# Substitutions in a minibinder against a DUF4258 domain-containing protein

The target was a DUF4258 domain-containing protein from Gammaproteobacteria.

Target sequence: MSKSEPLTIAEFPLTAKSAKRILRDLAENHTGRVKFSKHARERLEERDITIQQVLCVLKSTSNRFHEGPYQTERGDWKMNVEGIASGESIRVPLTLKRHEDDPQIFIITVINI

Starting binder sequence: SYREFVEYFRGFLRAIEQRRQAAERRGASAERERELAQIRAEDREGRLFYLHYLRKLREEEAQ

The two are predicted to dock like this:
């Protein structure tokens, strides 16, 4: 399998451990599949937090799942990931889109604690 | 707390509606359609988070 293919969601229900692995893969190797809402980008600017710092939270072995993963009726997986960016604790509610050949992260917002 | 998340997303959805109304007042343009598409995507995801946390809050209050 070439490195150009992202990890897929191969188990049900998706565990936090597997979700962390997929988030790390997408943030490290497929950053174009990490999308940010306009609201999320505005919150990052308010806090002087860069997109790269959020990607580091997604990749971090020390992040915590504050909530989820849980599945929606459309089959997507939602989770609320907590980590540290710019010295602040942040929570990142996000959706992992369930597409076998096009997995995608949608970051709806960033919440500082 | 689930209450904090419910209130956060309620505010989020209120802001989305204000953005939608502003975009709909603009004349037809590619920029308008791009903004409306972004709004629809954000509204959909925000509503799902809102409803999830609202359900959790209701469950907590029923105990």
């Amino acid at each position: 399998m070439s490195k150009s293919e992202p990890l897929t969601i191969a188990e049900f229900p998706l565990t936090a451990k597997s979700a962390k692995r997929i988030l790390r893969d997408l943030a490290e190797n497929h950053t174009g599949r990490v999308k940010f809402s306009k609201h999320a980008r505005e919150r990052l600017e308010e806090r002087d937090i860069t997109i790269q710092q959020v990607l580091c939270v997604l990749k971090s072995t020390s992040n915590r799942f504050h909530e989820g993963p849980y599945q929606t009726e459309r089959g997507d997986w939602k989770m609320n990931v907590e980590g540290i960016a710019s010295g602040e604790s942040i929570r990142v509610p996000l959706t992992l889109k369930r597409h076998e050949d096009d997995p995608q992260i949608f970051i709806i917002t960033v919440i500082n604690i | 707390s689930y209450r904090e998340f419910v209130e956060y997303f309620r505010g989020f959805l209120r802001a989305i509606e204000q953005r939608r109304q502003a975009a709909e007042r603009r004349g037809a343009s590619a920029e308008r359609e791009r903004e409306l598409a972004q709004i629809r995507a954000e509204d959909r995801e925000g509503r799902l988070f809102y409803l999830h946390y609202l359900r959790k809050l209701r469950e907590e209050e029923a105990q």

All structures and effects on binding were computed, not measured, and reflect how a structure prediction model judged the interface.

## Round 1: p.Gly46Met

The p.Gly46Met variant's predicted affinity sank below that of the starting design, which served as the reference. Binder Gly46, in helix 2, had grazed target Ile108, and with methionine the binder could not be placed reliably. There was probably too little room for a long side chain.

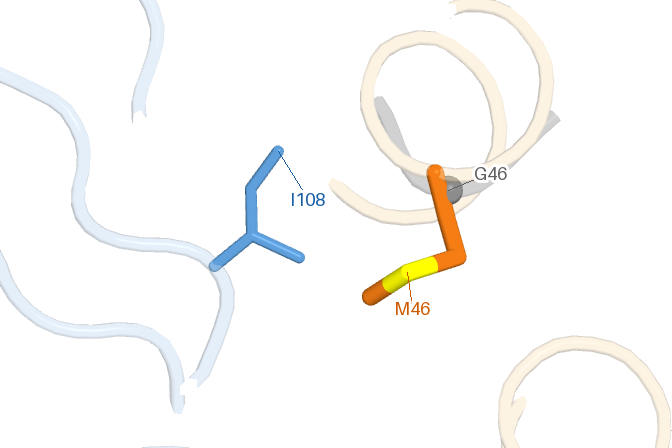
p.Gly46Met beside target Ile108, with the old residue gray, the new one orange and the target blue. Throughout, dashed lines are the polar contacts of just the one model drawn; the discussion ignores those that don't recur across predictions.

## Round 2: p.Ala41Glu

With p.Ala41Glu, predicted binding went up, and the variant became the reference. Binder Ala41, in helix 2, had made no consistent contact. Glutamate formed a salt bridge with target Lys97 and lay against target Phe106, suggesting that both its charge and its reach were useful.

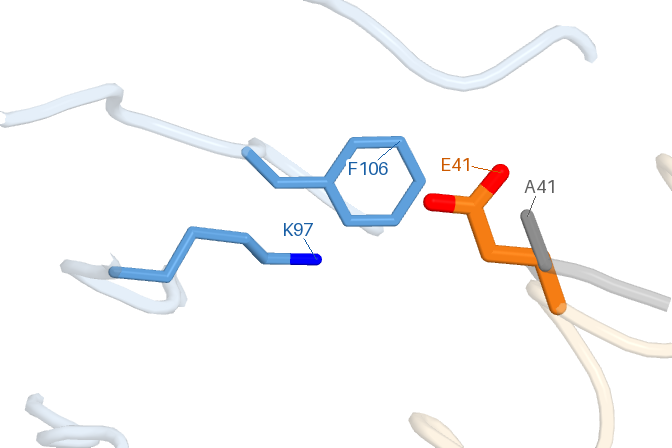
p.Ala41Glu with target Lys97 and Phe106.

## Round 3: p.Gly46Met

Variant p.Gly46Met, now on the Glu41 background, showed a computed loss in affinity. Methionine rested on target Ile108, but contacts shifted elsewhere. Some formed, while the losses included binder Tyr8's hydrogen bond to target His39 and binder Glu41's contact with target Phe106. The added bulk apparently disturbed the surrounding fit.

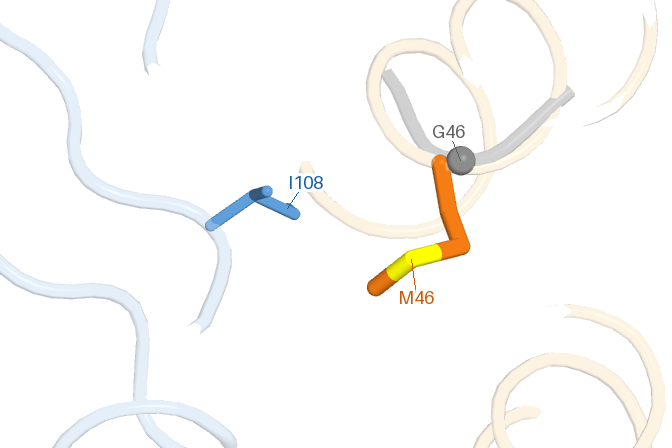
p.Gly46Met next to target Ile108.

## Round 4: p.His52Val

What p.His52Val produced was much weaker predicted binding. Binder His52, in helix 2, had hydrogen-bonded to target Glu67 and lain against both it and target Tyr70. Valine, short and nonpolar, kept only the Tyr70 contact, so losing Glu67 was the likely cost.

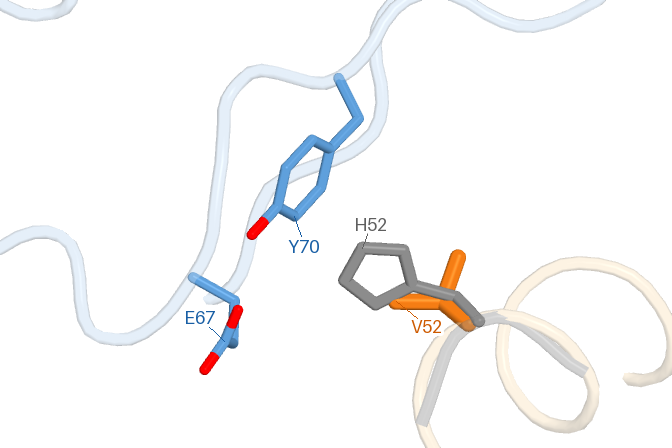
p.His52Val with target Glu67 and Tyr70.

## Round 5: p.Arg44Lys

The expected effect of p.Arg44Lys was weaker binding. Binder Arg44, in helix 2, had leaned on target Arg74 despite the positive charges of that residue and target Lys97. Lysine only brushed Arg74, so it may have kept the repulsion while giving up the packing.

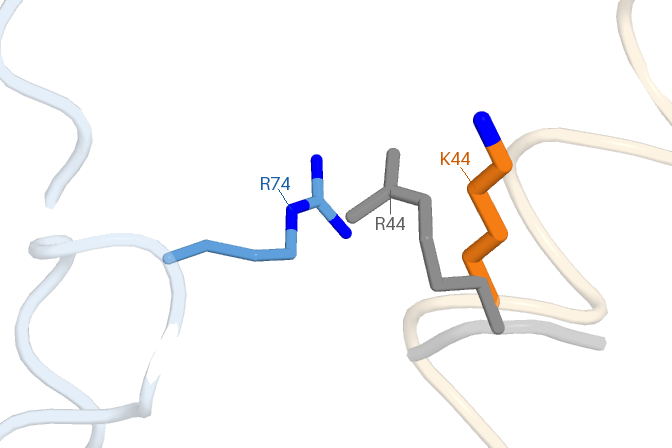
p.Arg44Lys beside target Arg74.

## Round 6: p.Glu45Arg + p.Gly46Ser

The p.Glu45Arg + p.Gly46Ser variant was dropped, as it was predicted to bind far worse. Binder Glu45, in helix 2, had formed salt bridges with target Arg74 and Lys78 and a hydrogen bond with target Thr95. The variant had no dependable binding position. Reversing the charge beside basic residues was a plausible cause, though the serine could also have contributed.

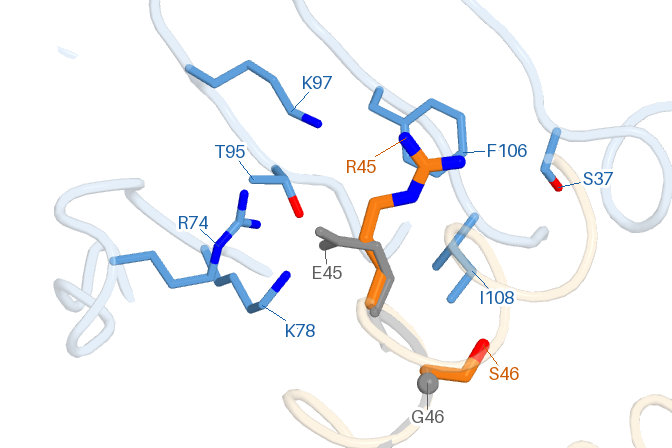
p.Glu45Arg + p.Gly46Ser laid onto the earlier design's pose, near target Arg74, Lys78, Thr95 and Ile108.

## Round 7: p.Tyr2Phe + p.His52Tyr

The p.Tyr2Phe + p.His52Tyr variant's modelled affinity fell below the reference. Binder position 2, in helix 1, skimmed target Glu67 with either ring. Binder Tyr52 still lay against target Glu67 and Tyr70 but lacked histidine's hydrogen bond. That loss may have mattered, although neither substitution was tested alone.

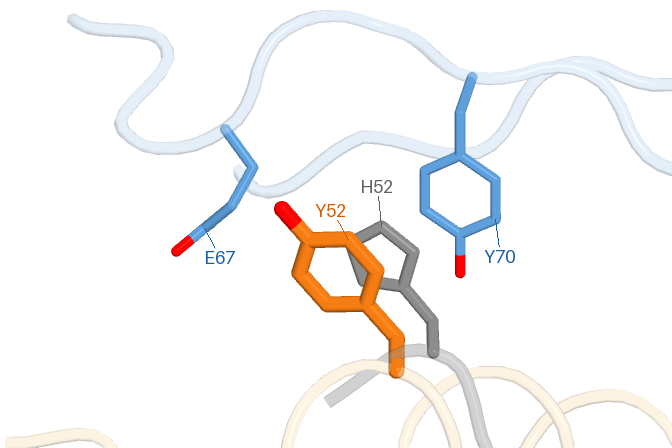
p.His52Tyr with target Glu67 and Tyr70.

## Round 8: p.Phe5Leu

With p.Phe5Leu, predicted binding stayed about level, and the reference was retained. Binder Phe5, in helix 1, had sat against target Arg91 and Ile111. Leucine made only glancing contact with these and with target His66 and Asn80. A new hydrogen bond from binder Tyr2 to target Glu67 perhaps offset the looser fit.

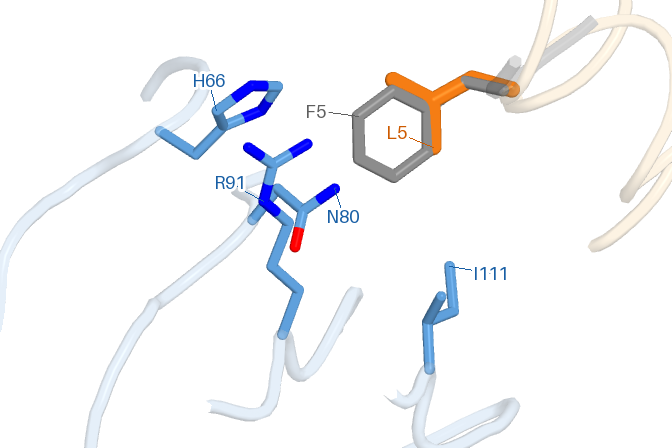
p.Phe5Leu among target His66, Asn80, Arg91 and Ile111.

## Round 9: p.Glu45Gln

Variant p.Glu45Gln showed a computed loss in affinity. Glutamine preserved the hydrogen bond to target Thr95 and the packing against target Phe106 and Ile108, but not the salt bridges to target Arg74 and Lys78. Because the side chains are similar in size, this pointed to the value of the negative charge.

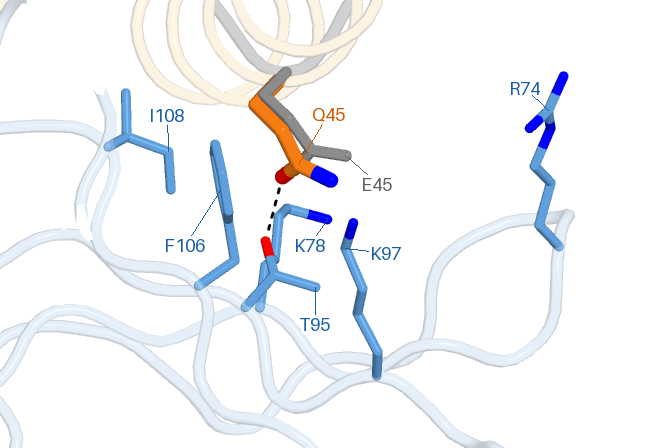
p.Glu45Gln with target Arg74, Lys78, Thr95, Phe106 and Ile108.

## Round 10: p.Glu42Tyr + p.His52Phe

What p.Glu42Tyr + p.His52Phe produced was far weaker modelled binding. Binder Glu42, in helix 2, had hydrogen-bonded to the backbone of target Lys38, and binder His52 to target Glu67. The binder adopted a different pose, with its Tyr42 on target Gln71 and its Phe52 among target Leu26, His30, Asp102 and Pro103. Losing either polar anchor might have prompted the move.

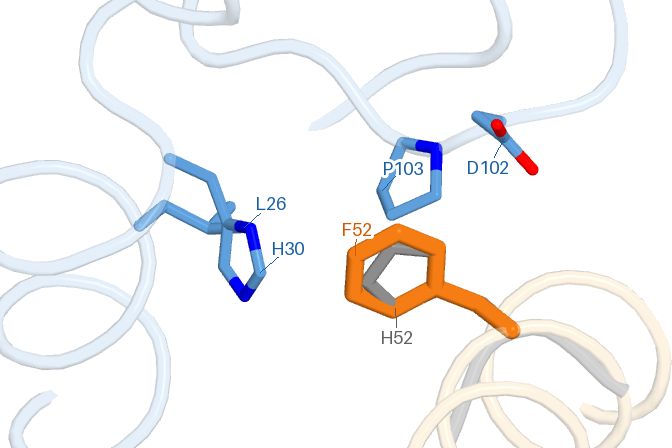
p.His52Phe with the old binder laid onto the new pose, near target Leu26, His30, Asp102 and Pro103.

## Round 11: p.Phe12Asp

The expected effect of p.Phe12Asp was much weaker binding. Binder Phe12, in helix 1, had rested against target His39 and Ile108, and the variant could not be positioned with confidence. Aspartate removed the ring and was possibly too short to make replacement contacts.

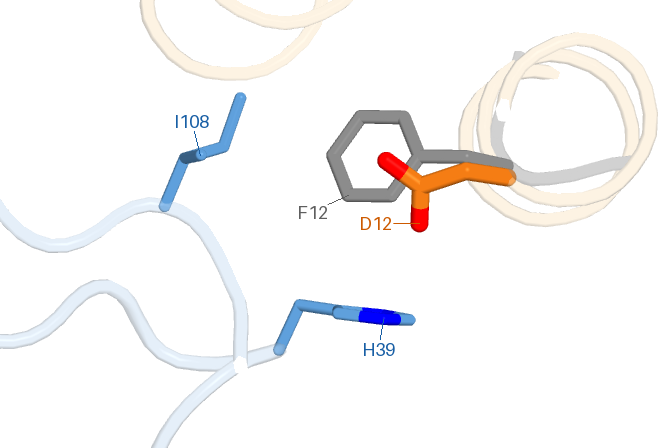
p.Phe12Asp laid onto the earlier design's pose, beside target His39 and Ile108.

## Round 12: p.Arg44Glu

The p.Arg44Glu variant brought no clear gain or loss in predicted binding and was not kept. Glutamate replaced like-charge packing against target Arg74 with a salt bridge to it, while binder Phe9 lost contact with target Thr109. Better electrostatics and reduced packing may have roughly cancelled.

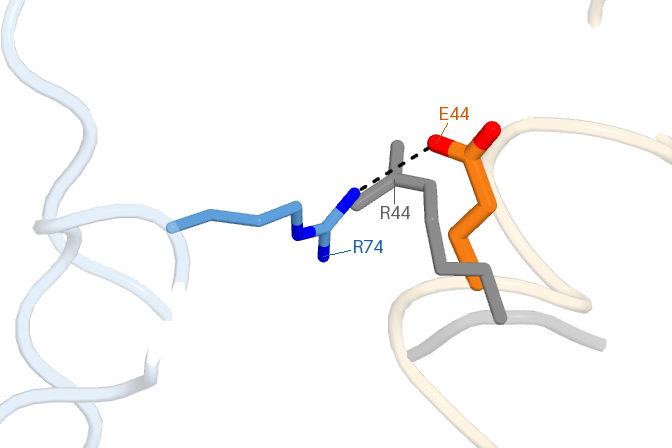
p.Arg44Glu beside target Arg74.

## Round 13: p.Glu41Trp

The p.Glu41Trp variant's predicted affinity sank far below the reference. Tryptophan lay against target Lys97 and Phe106 but could not reproduce glutamate's salt bridge to the lysine. A large nonpolar surface seemed a poor substitute for charge pairing here.

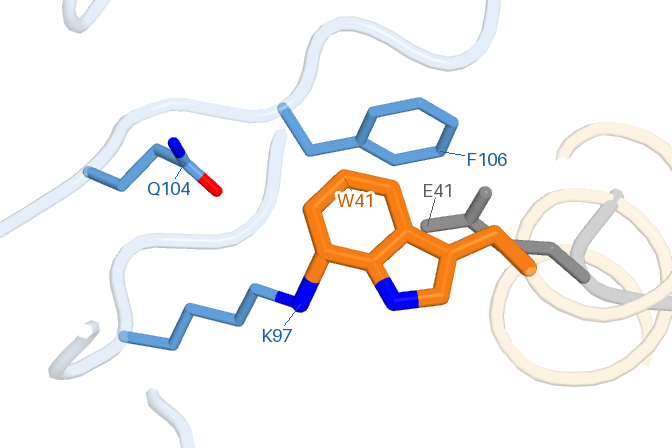
p.Glu41Trp with target Lys97, Gln104 and Phe106.

## Round 14: p.Glu35Arg + p.Arg44Ser

With p.Glu35Arg + p.Arg44Ser, computed binding went down. Binder Glu35, in helix 2, had formed a salt bridge with target Lys38, whereas arginine found no lasting partner. Binder Ser44 hydrogen-bonded to target Arg74 in place of the earlier packing. The lost salt bridge was a reasonable suspect, but the two effects were not separated.

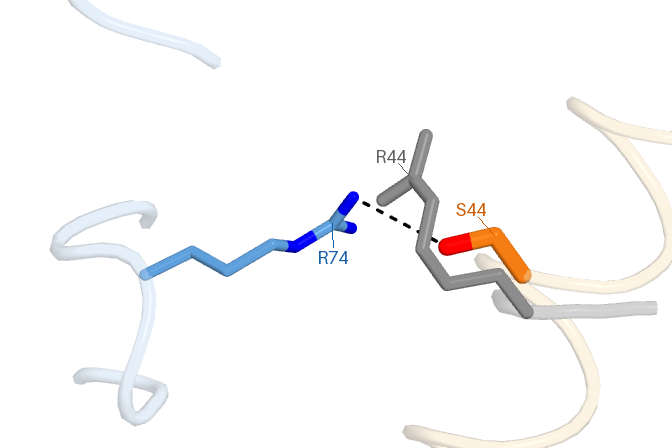
p.Arg44Ser beside target Arg74.

## Round 15: p.Glu45Asp + p.Leu48Asp

Variant p.Glu45Asp + p.Leu48Asp showed a predicted gain in affinity and became the reference. Binder Asp45 kept the salt bridge to target Lys78, the hydrogen bond to target Thr95 and the contacts with target Phe106 and Ile108, and no longer sat close to the like charge of target Asp76.

One helical turn along, binder Asp48 took over the salt bridge to target Arg74 while touching target Lys78, as leucine had. Binder Tyr53 also gained a hydrogen bond to target Glu67. Sharing the basic patch between two short acids may have helped, but neither could be credited alone.

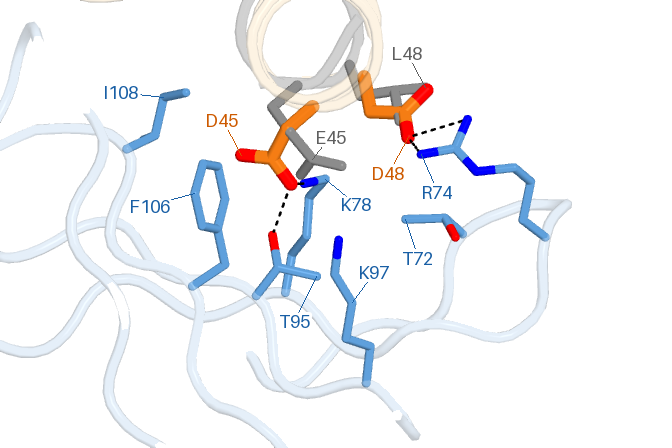
p.Glu45Asp + p.Leu48Asp with target Arg74, Lys78, Thr95, Phe106 and Ile108.

## Round 16: p.Glu42Asp

What p.Glu42Asp produced was weaker predicted binding. Binder Glu42 had touched target Ser37, Phe106 and Ile108 and hydrogen-bonded to the backbone of target Lys38. Aspartate retained only the Ile108 contact. With the charge unchanged, its shorter reach was the likely problem.

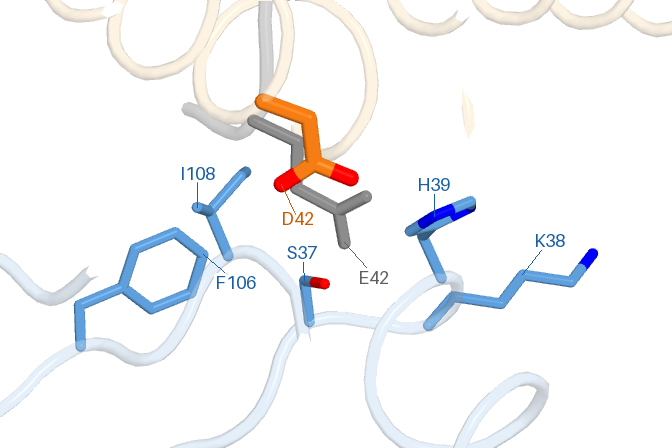
p.Glu42Asp with target Ser37, Lys38, Phe106 and Ile108.

## Round 17: p.Tyr53Phe

The expected effect of p.Tyr53Phe was little change in binding, and tyrosine was retained. Removing this helix 2 hydroxyl cost hydrogen bonds to target Glu67 and Asn80, but the ring stayed against Glu67. New hydrogen bonds, from binder Tyr2 to target Glu67 and from the backbone of binder Asp45 to target Lys78, may have compensated.

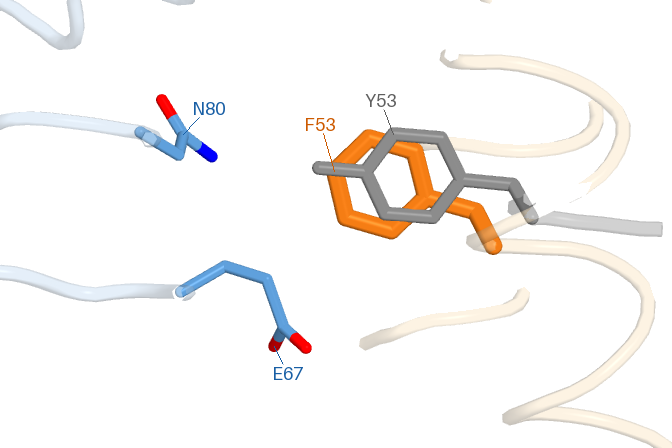
p.Tyr53Phe with target Glu67 and Asn80.

## Round 18: p.Phe5Met

The p.Phe5Met variant was kept as the new reference, as it was predicted to bind better. Methionine maintained contact with target Arg91 and Ile111, while binder Tyr2 took over the contact with target His66 and hydrogen-bonded to target Glu67. A flexible side chain may have let helix 1 settle differently. However, hydrogen bonds to target His39 and the Lys38 backbone disappeared, so the contacts did not fully explain the gain.

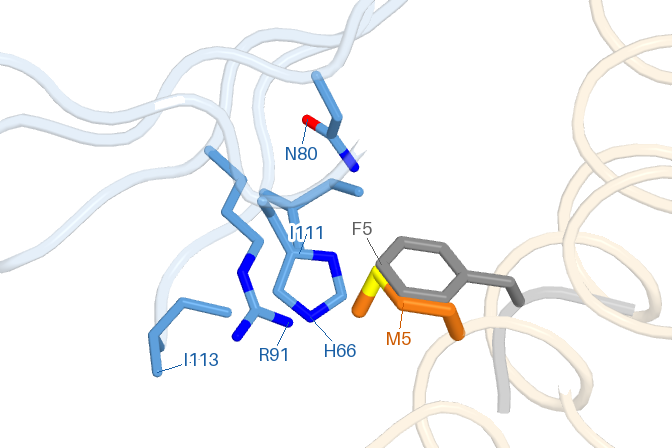
p.Phe5Met among target His66, Arg91 and Ile111.

## Round 19: p.Phe12Glu

The p.Phe12Glu variant's predicted affinity rose above the reference, and the substitution was carried forward. Glutamate stayed against target His39, hydrogen-bonded to it and to target Thr109, and formed a salt bridge with target Arg43. Binder Tyr8 gained hydrogen bonds to target Arg47 and the backbone of target Val110, although some contacts elsewhere were lost. Given aspartate's poor showing in round 11, glutamate's extra methylene probably brought these polar partners within reach.

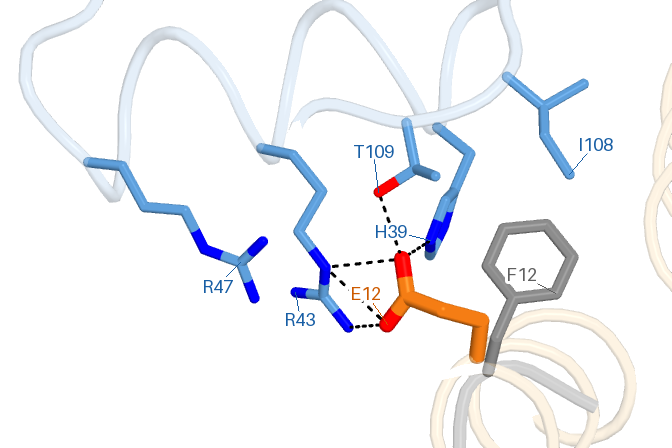
p.Phe12Glu with target His39, Arg43, Arg47 and Thr109.

## The final design

The best design overall carried p.Phe5Met + p.Phe12Glu + p.Ala41Glu + p.Glu45Asp + p.Leu48Asp. It was predicted to bind far better than the start, with a confidently modelled interface.

Final binder sequence: SYREMVEYFRGELRAIEQRRQAAERRGASAERERELAQIREEDRDGRDFYLHYLRKLREEEAQ

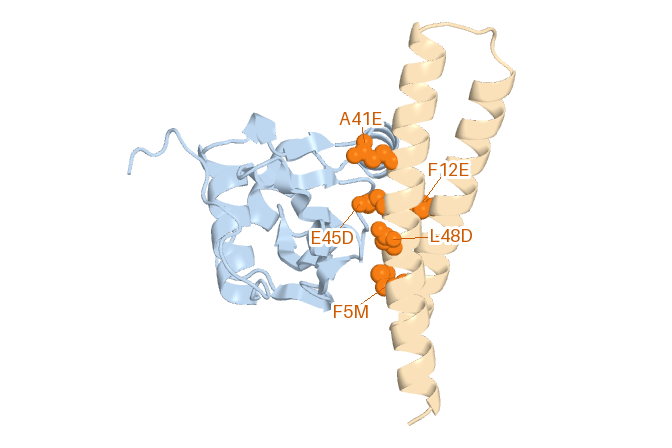
The final complex, with the target pale blue, the binder pale orange and side chains that differ from the start as orange spheres.

## What the target wanted from a binder

The predictions favored acidic side chains of suitable length facing the target's basic residues. Binder Glu12, Glu35, Glu41, Asp45 and Asp48 paired with target Arg43, Lys38, Lys97, Lys78 and Arg74, respectively. Glutamate outperformed aspartate at binder positions 12 and 42, whereas aspartates did well together at 45 and 48. An acid at 44 added no clear benefit.

Binder Met5, Tyr8, Phe9 and Phe49 supplied packing around target Pro93, Leu94 and Ile111, with methionine the preferred residue of those tried at position 5. Binder His52 combined packing with a hydrogen bond to target Glu67, and every variant replacing it fared worse. The hydroxyl of binder Tyr53 appeared dispensable.

On the binder, the predictions argued against bulk at position 46, tryptophan at 41, lysine at 44, loss of the negative charge at 45, and an acid too short to reach its partners at 12 or 42.